Biochemist: The target is a DUF4286 family protein from Bacteroidales, possibly a single domain of it, and the binder is a nanobody.

Target: MIVYNTTFHIHKDIVDECLEYLKNSYIPKASESGILYSPYLRRILDSRNEEGESFSVQFHTRDIDSLNEWVRKEGGALQQDLIGRYKEKIAGFSTLLEDIELPK

Starting nanobody: QVQLVESGGGSVQAGGSLRLSCAASGVTGSIFNMGWFRQAPGKQREFVAAIVAYTGSLYYADSVKGRFTITRDNAKNTMYLQMDSLKPEDTAVYYCNAYIFDRDGRLWQYWGQGTQVTVSS

This is the structural model for those sequences.
Amino acid sequence: MIVYNTTFHIHKDIVDECLEYLKNSYIPKASESGILYSPYLRRILDSRNEEGESFSVQFHTRDIDSLNEWVRKEGGALQQDLIGRYKEKIAGFSTLLEDIELPK
Amino acid sequence: QVQLVESGGGSVQAGGSLRLSCAASGVTGSIFNMGWFRQAPGKQREFVAAIVAYTGSLYYADSVKGRFTITRDNAKNTMYLQMDSLKPEDTAVYYCNAYIFDRDGRLWQYWGQGTQVTVSS
């Protein structure tokens, strides 16, 4: 199980609008096919400064090849729409996490 | 700074071949995947081929399957696209795309500036 986490830094002028876009458009579209599932949108604490604030959008996916399938078929267009909409006022990077099973 | 530089574009007659290269410089971590996209005038950018460096998996668009071959030289951080049996509809600007980890394990997306491929009848 892989967690696909993207950290977005969002310019202060558009934070509220961008969060609505993430909740109502980006996240539903990103998870529409079921390749990415179990979405979370989280505020990153102590990330606010004069330029903006950072947020985490997380999904689960089965494996690395599933993530790459999503990127090819769906993710590229969604990411282009996001960057086209907000341009230099949004930036981001991803972190890939692998689940480590915990004892019961 | 990571940069992707494409080369190998040019003009060729239908049925000919070209080999594109994409060299990644400034890489401090590992390459997650690399791929090729193309854009013809007035059309949307479309997927051509990719290699998932992490797993070795290869992917091709249906329109190029059997004609194009993607390969990678790990020692040089360079990806190649061998394009055989070229058709006029393959005419486009070809863009290198890559997802590359930095030294802190953050994954970033990069695009090259593009290289023109022109296939004449």

How does the starting design sit?

Structural biologist: All structures and effects here come from computational prediction, and none is confirmed by experiment. Numbering runs sequentially along each chain, with no antibody scheme.

The nanobody covers a helical face and the neighboring strand. In CDR1, F32 lies against target I64, L67, N68 and L96, while N33 hydrogen-bonds to N68. CDR2 directs hydrogen bonds at target D65, and framework F47 rests on target R72. CDR3 reaches target V71 and follows the strand, where the backbones of binder L107 and target S94 form a hydrogen bond.

Biochemist: What does Y99->V do in CDR3?

Structural biologist: Predicted binding is sharply reduced. Binder Y99 rests against target V71, and with valine the complex cannot be placed reliably. The shorter side chain probably leaves a gap.

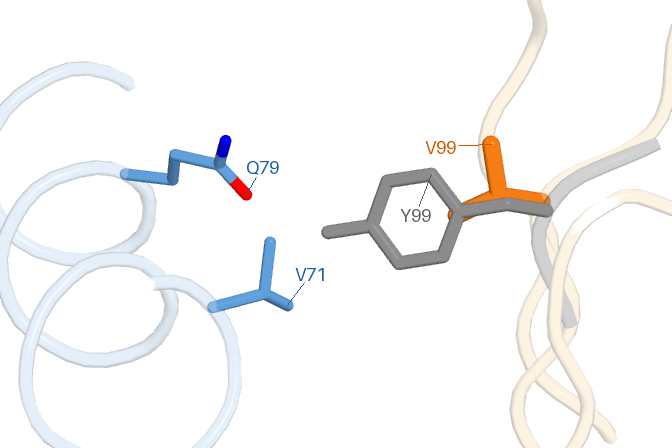
Y99->V overlaid on the parent pose near target V71 and Q79, with the old side chain gray, the new one orange and target residues blue. Each close-up shows one of several predicted models, with close polar atoms joined by dashes; only those that persist from model to model count as bonds in the text.

Biochemist: And Y99->R + R106->L?

Structural biologist: Again, predicted binding is greatly reduced. The original residues touch target V71 and F93, respectively, and the variant has no dependable pose. Arginine may be a poor substitute for a ring beside V71, but either mutation could be responsible.

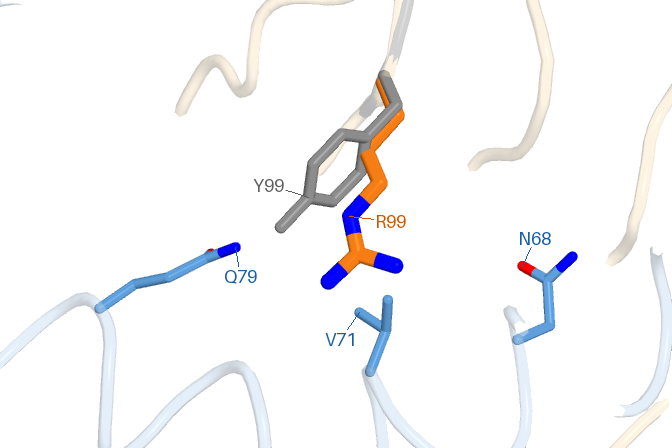
Y99->R overlaid on the parent pose near target N68, V71 and Q79.

Biochemist: What about N33->D?

Structural biologist: It strongly reduces predicted binding. Binder N33 hydrogen-bonds to target N68, whereas aspartate yields no convincing complex. The shape is similar, so the likely cost is losing the amide's hydrogen-bond donor or placing a charge in the interface.

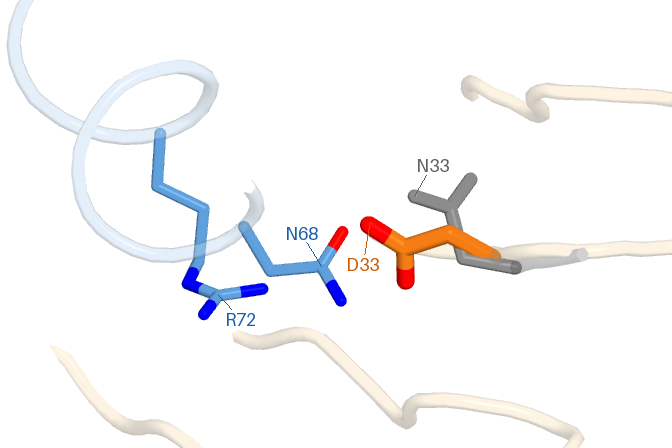
N33->D beside target N68 and R72.

Biochemist: How does A50->Q + S57->Y fare?

Structural biologist: Predicted binding is improved, and this becomes the parent sequence. Binder A50 has no consistent contact, but glutamine is long enough to lie against target R72 and hydrogen-bond to it. Y57 gives up the serine's bond to target D65 and finds no steady partner. Elsewhere, binder F37, R45 and Q109 now meet target G76, Q80 and Q79, respectively. This step alone cannot divide the credit.

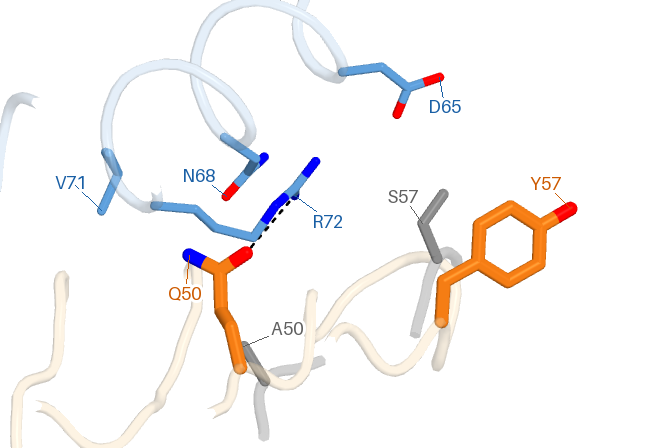
A50->Q + S57->Y with target D65, N68, V71 and R72.

Biochemist: What happens with Y54->F + G105->D?

Structural biologist: Predicted binding is heavily reduced. In the parent sequence, Y54 touches target I64 and hydrogen-bonds to D65; phenylalanine keeps only the I64 contact. Position 105 just grazes target S94 either way. Binder F37 also leaves G76, and Q50 loses its bond to R72. The missing hydroxyl may matter, as may replacing a flexible glycine in CDR3.

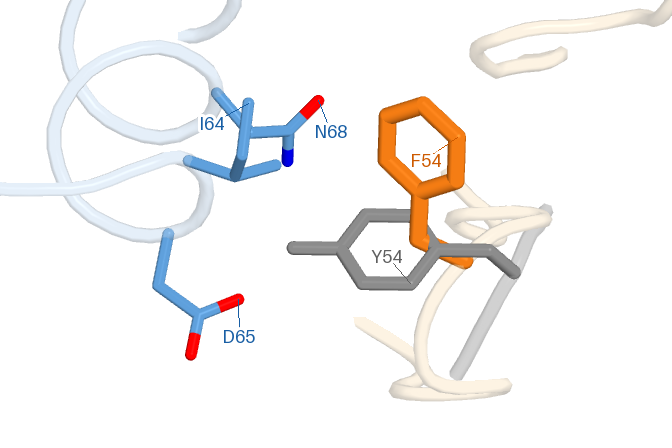
Y54->F near target I64, D65 and N68.

Biochemist: And W108->Y?

Structural biologist: This improves predicted binding and joins the parent sequence. Tryptophan covers target G92 and F93, while tyrosine touches only F93. The smaller ring may fit more comfortably, though the contacts do not explain the gain.

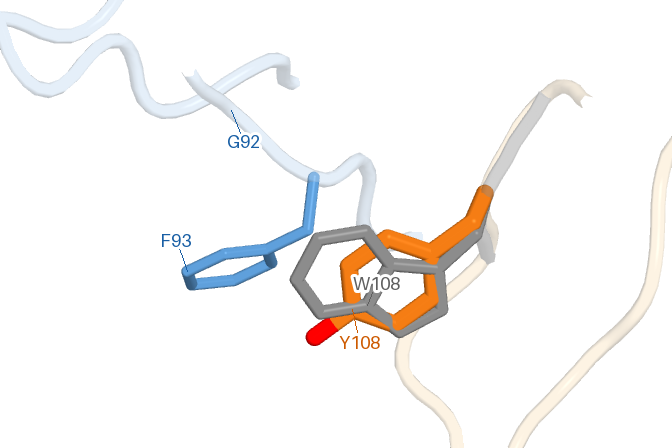
W108->Y beside target G92 and F93.

Biochemist: What does Q50->A do, with Y57 and Y108 in place?

Structural biologist: Predicted binding is much reduced. Alanine still touches target R72 but cannot hydrogen-bond to it, and binder Q109 loses its packing against target Q79. This isolates the glutamine's value in the current background and suggests it contributed to the earlier gain.

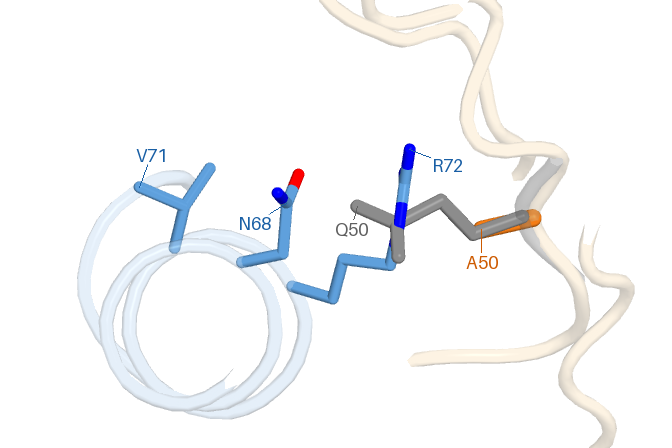
Q50->A near target N68, V71 and R72.

Biochemist: How about R106->Y?

Structural biologist: The result is greatly reduced predicted binding. Binder R106 lies against target F93, and tyrosine gives no trustworthy pose. An aromatic ring seems unable to stand in for arginine's long, flexible, charged side chain.

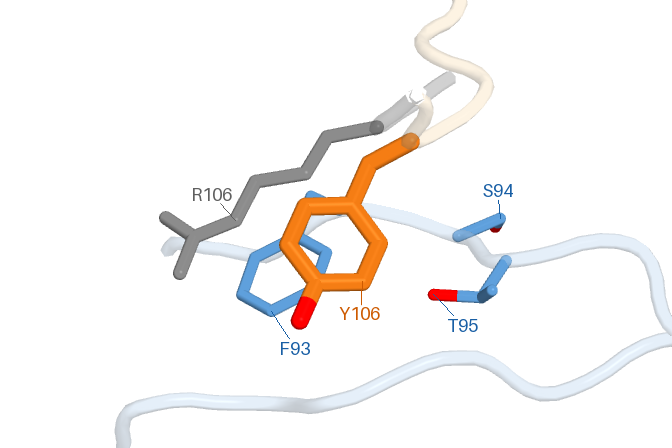
R106->Y overlaid on the parent pose near target F93, S94 and T95.

Biochemist: And R106->V?

Structural biologist: Predicted binding is sharply reduced here too. The arginine that meets target F93 is gone, and the complex is unresolved. Valine offers a hydrophobic surface but may lack the necessary reach or charge.

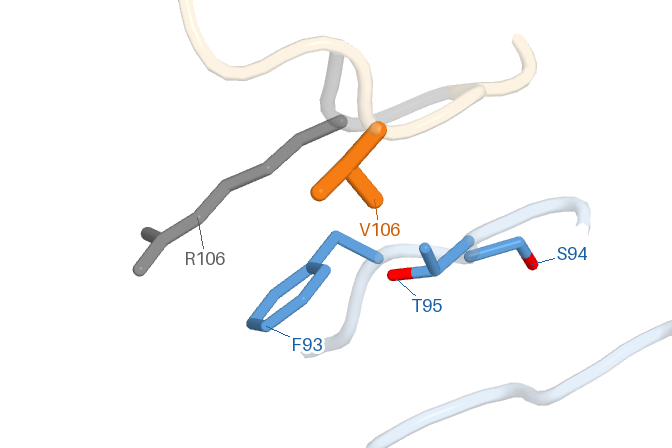
R106->V overlaid on the parent pose near target F93, S94 and T95.

Biochemist: What about Y59->I + R106->V?

Structural biologist: Together they strongly reduce predicted binding. Binder Y59 rests on target R72 and R106 on F93, and no reliable arrangement emerges without them. Since R106->V is already damaging alone, this says little about isoleucine.

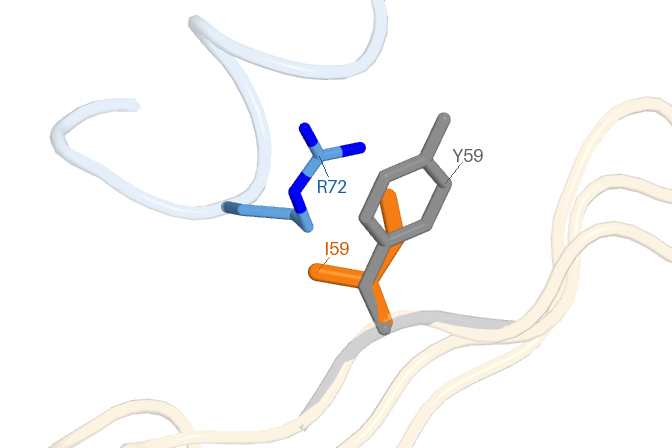
Y59->I overlaid on the parent pose near target R72.

Biochemist: What does T55->I do?

Structural biologist: Predicted binding is heavily reduced. By now binder T55 only brushes target D65, yet isoleucine leaves the pose uncertain. So slight a contact hardly explains that; perhaps the threonine supports CDR2's shape, or a nonpolar group is unwelcome beside the aspartate.

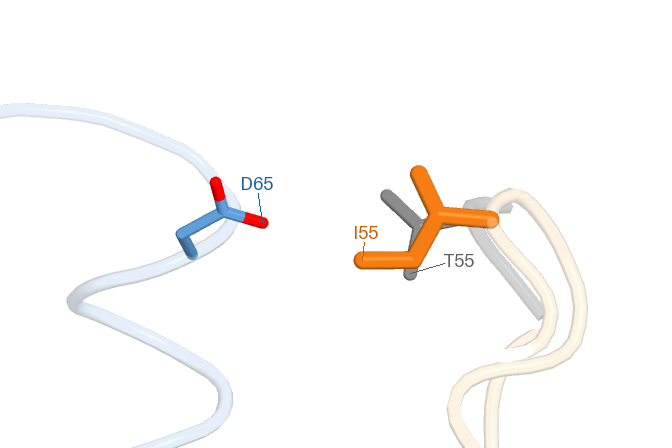
T55->I overlaid on the parent pose near target D65.

Biochemist: And V52->Y?

Structural biologist: It leaves predicted binding much reduced. Binder V52 sits against target N68, while the tyrosine variant has no credible placement. A large ring probably crowds the helix where a compact side chain fits.

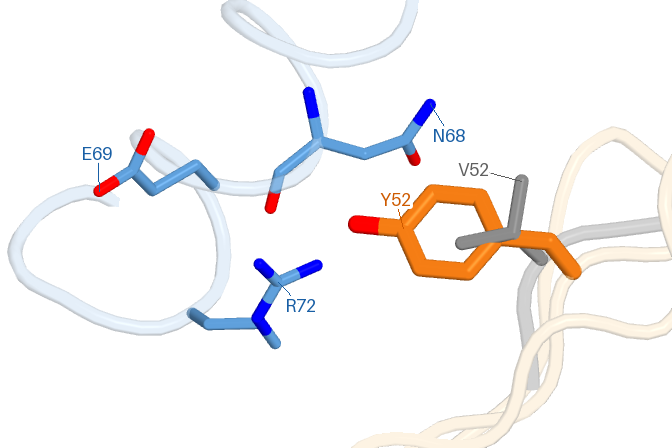
V52->Y overlaid on the parent pose near target N68, E69 and R72.

Biochemist: How does R106->G fare?

Structural biologist: Predicted binding is greatly reduced, with no settled pose. Glycine removes the side chain that meets target F93 and may loosen the loop. With aromatic, branched and minimal replacements all losing, the position appears to need arginine's length, charge or both.

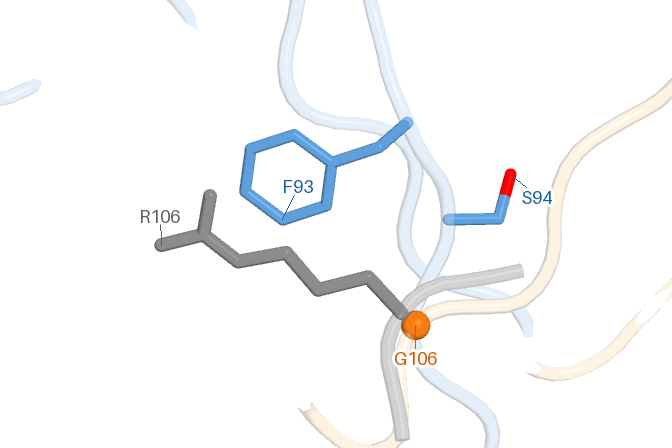
R106->G overlaid on the parent pose near target F93 and S94.

Biochemist: What happens with Y59->D + F101->L?

Structural biologist: Predicted binding is strongly reduced. Binder Y59 contacts target R72 and F101 contacts target L96, and the variant cannot be positioned with confidence. Both mutations remove aromatic surface, which may be the cost, but their effects cannot be separated.

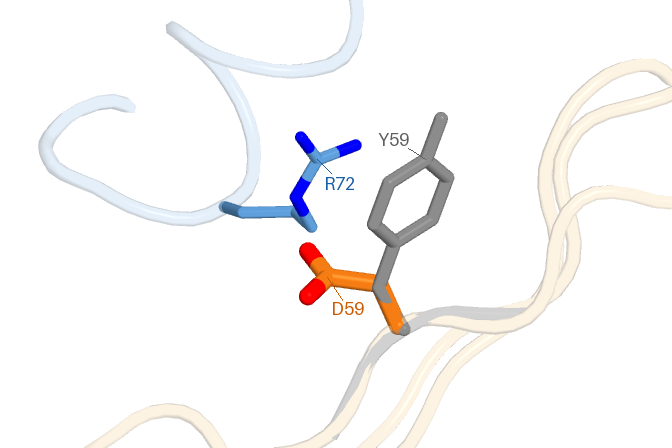
Y59->D overlaid on the parent pose near target R72.

Biochemist: And Y59->E + Q109->L?

Structural biologist: The pair sharply reduces predicted binding. Glutamate keeps the tyrosine's contact with target R72 and adds a salt bridge, but binder Q50 loses its hydrogen bond to that arginine. Leucine still touches target Q79, without the glutamine's hydrogen bond. Glutamate may draw R72 away from Q50, or leucine may fit poorly. Either way, a new salt bridge does not guarantee a gain.

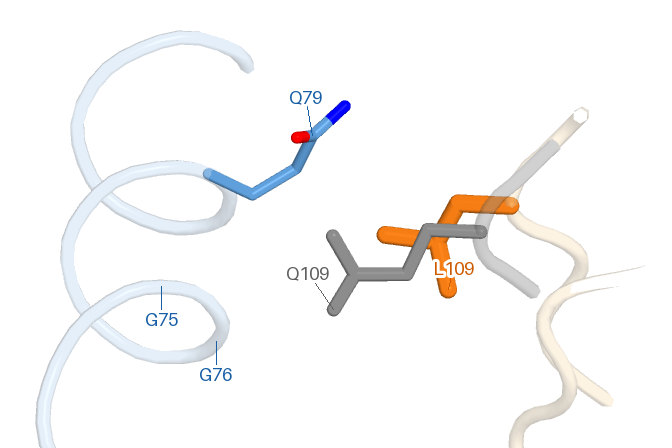
Q109->L near target G75, G76 and Q79.

Biochemist: What does Q109->I do?

Structural biologist: Predicted binding is greatly improved, and the mutation is kept. Isoleucine gives up the hydrogen bond to target Q79 but stays against that residue. Binder Y99 now bonds to Q79, and hydrogen bonds also form from binder Q44 to target D81 and from Y54 to D65. Isoleucine's branch near the backbone may steady the end of CDR3 and seat the nanobody better. Leucine appears only alongside Y59->E, so the two cannot be compared directly.

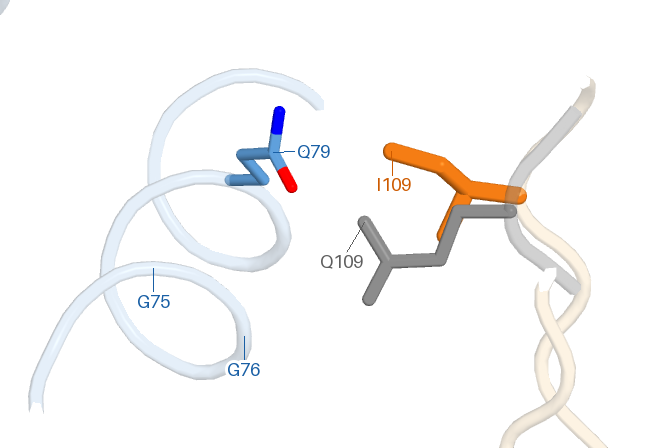
Q109->I near target G75, G76 and Q79.

Biochemist: Which design comes out best overall?

Structural biologist: The one carrying A50->Q + S57->Y + W108->Y + Q109->I. Its predicted binding is greatly improved over the start, and its interface is modelled with confidence.

Final nanobody: QVQLVESGGGSVQAGGSLRLSCAASGVTGSIFNMGWFRQAPGKQREFVAQIVAYTGYLYYADSVKGRFTITRDNAKNTMYLQMDSLKPEDTAVYYCNAYIFDRDGRLYIYWGQGTQVTVSS

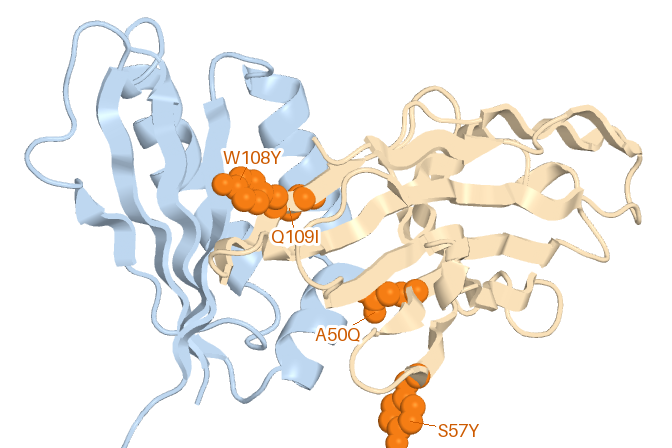
The final complex, with the target pale blue, the binder pale orange and side chains that differ from the start shown as orange spheres.

Biochemist: So what does this target want from a binder?

Structural biologist: On the helical face, the predictions favor a neutral amide at binder position 33 and a compact residue at 52, both against target N68. Target R72 suits a hydrogen-bonding glutamine at 50, with aromatic neighbors F47 and Y59. Tyrosine at 99 serves both V71 and Q79, and isoleucine is preferred to glutamine at 109. Binder Y54 and T55 are worth retaining near target D65.

Along the strand, the predictions favor arginine at 106 and tyrosine at 108 against target F93. The best design also keeps the L107 backbone bond to target S94, and F32 and F101 against target L96, although none of these is changed on its own.

The predictions argue against an acid at 33, a bulky ring at 52, isoleucine at 55, shrinking 50 or 99, and replacing R106. Changing Y54, Y59, F101 or G105 also looks risky, but that evidence comes only from paired mutations.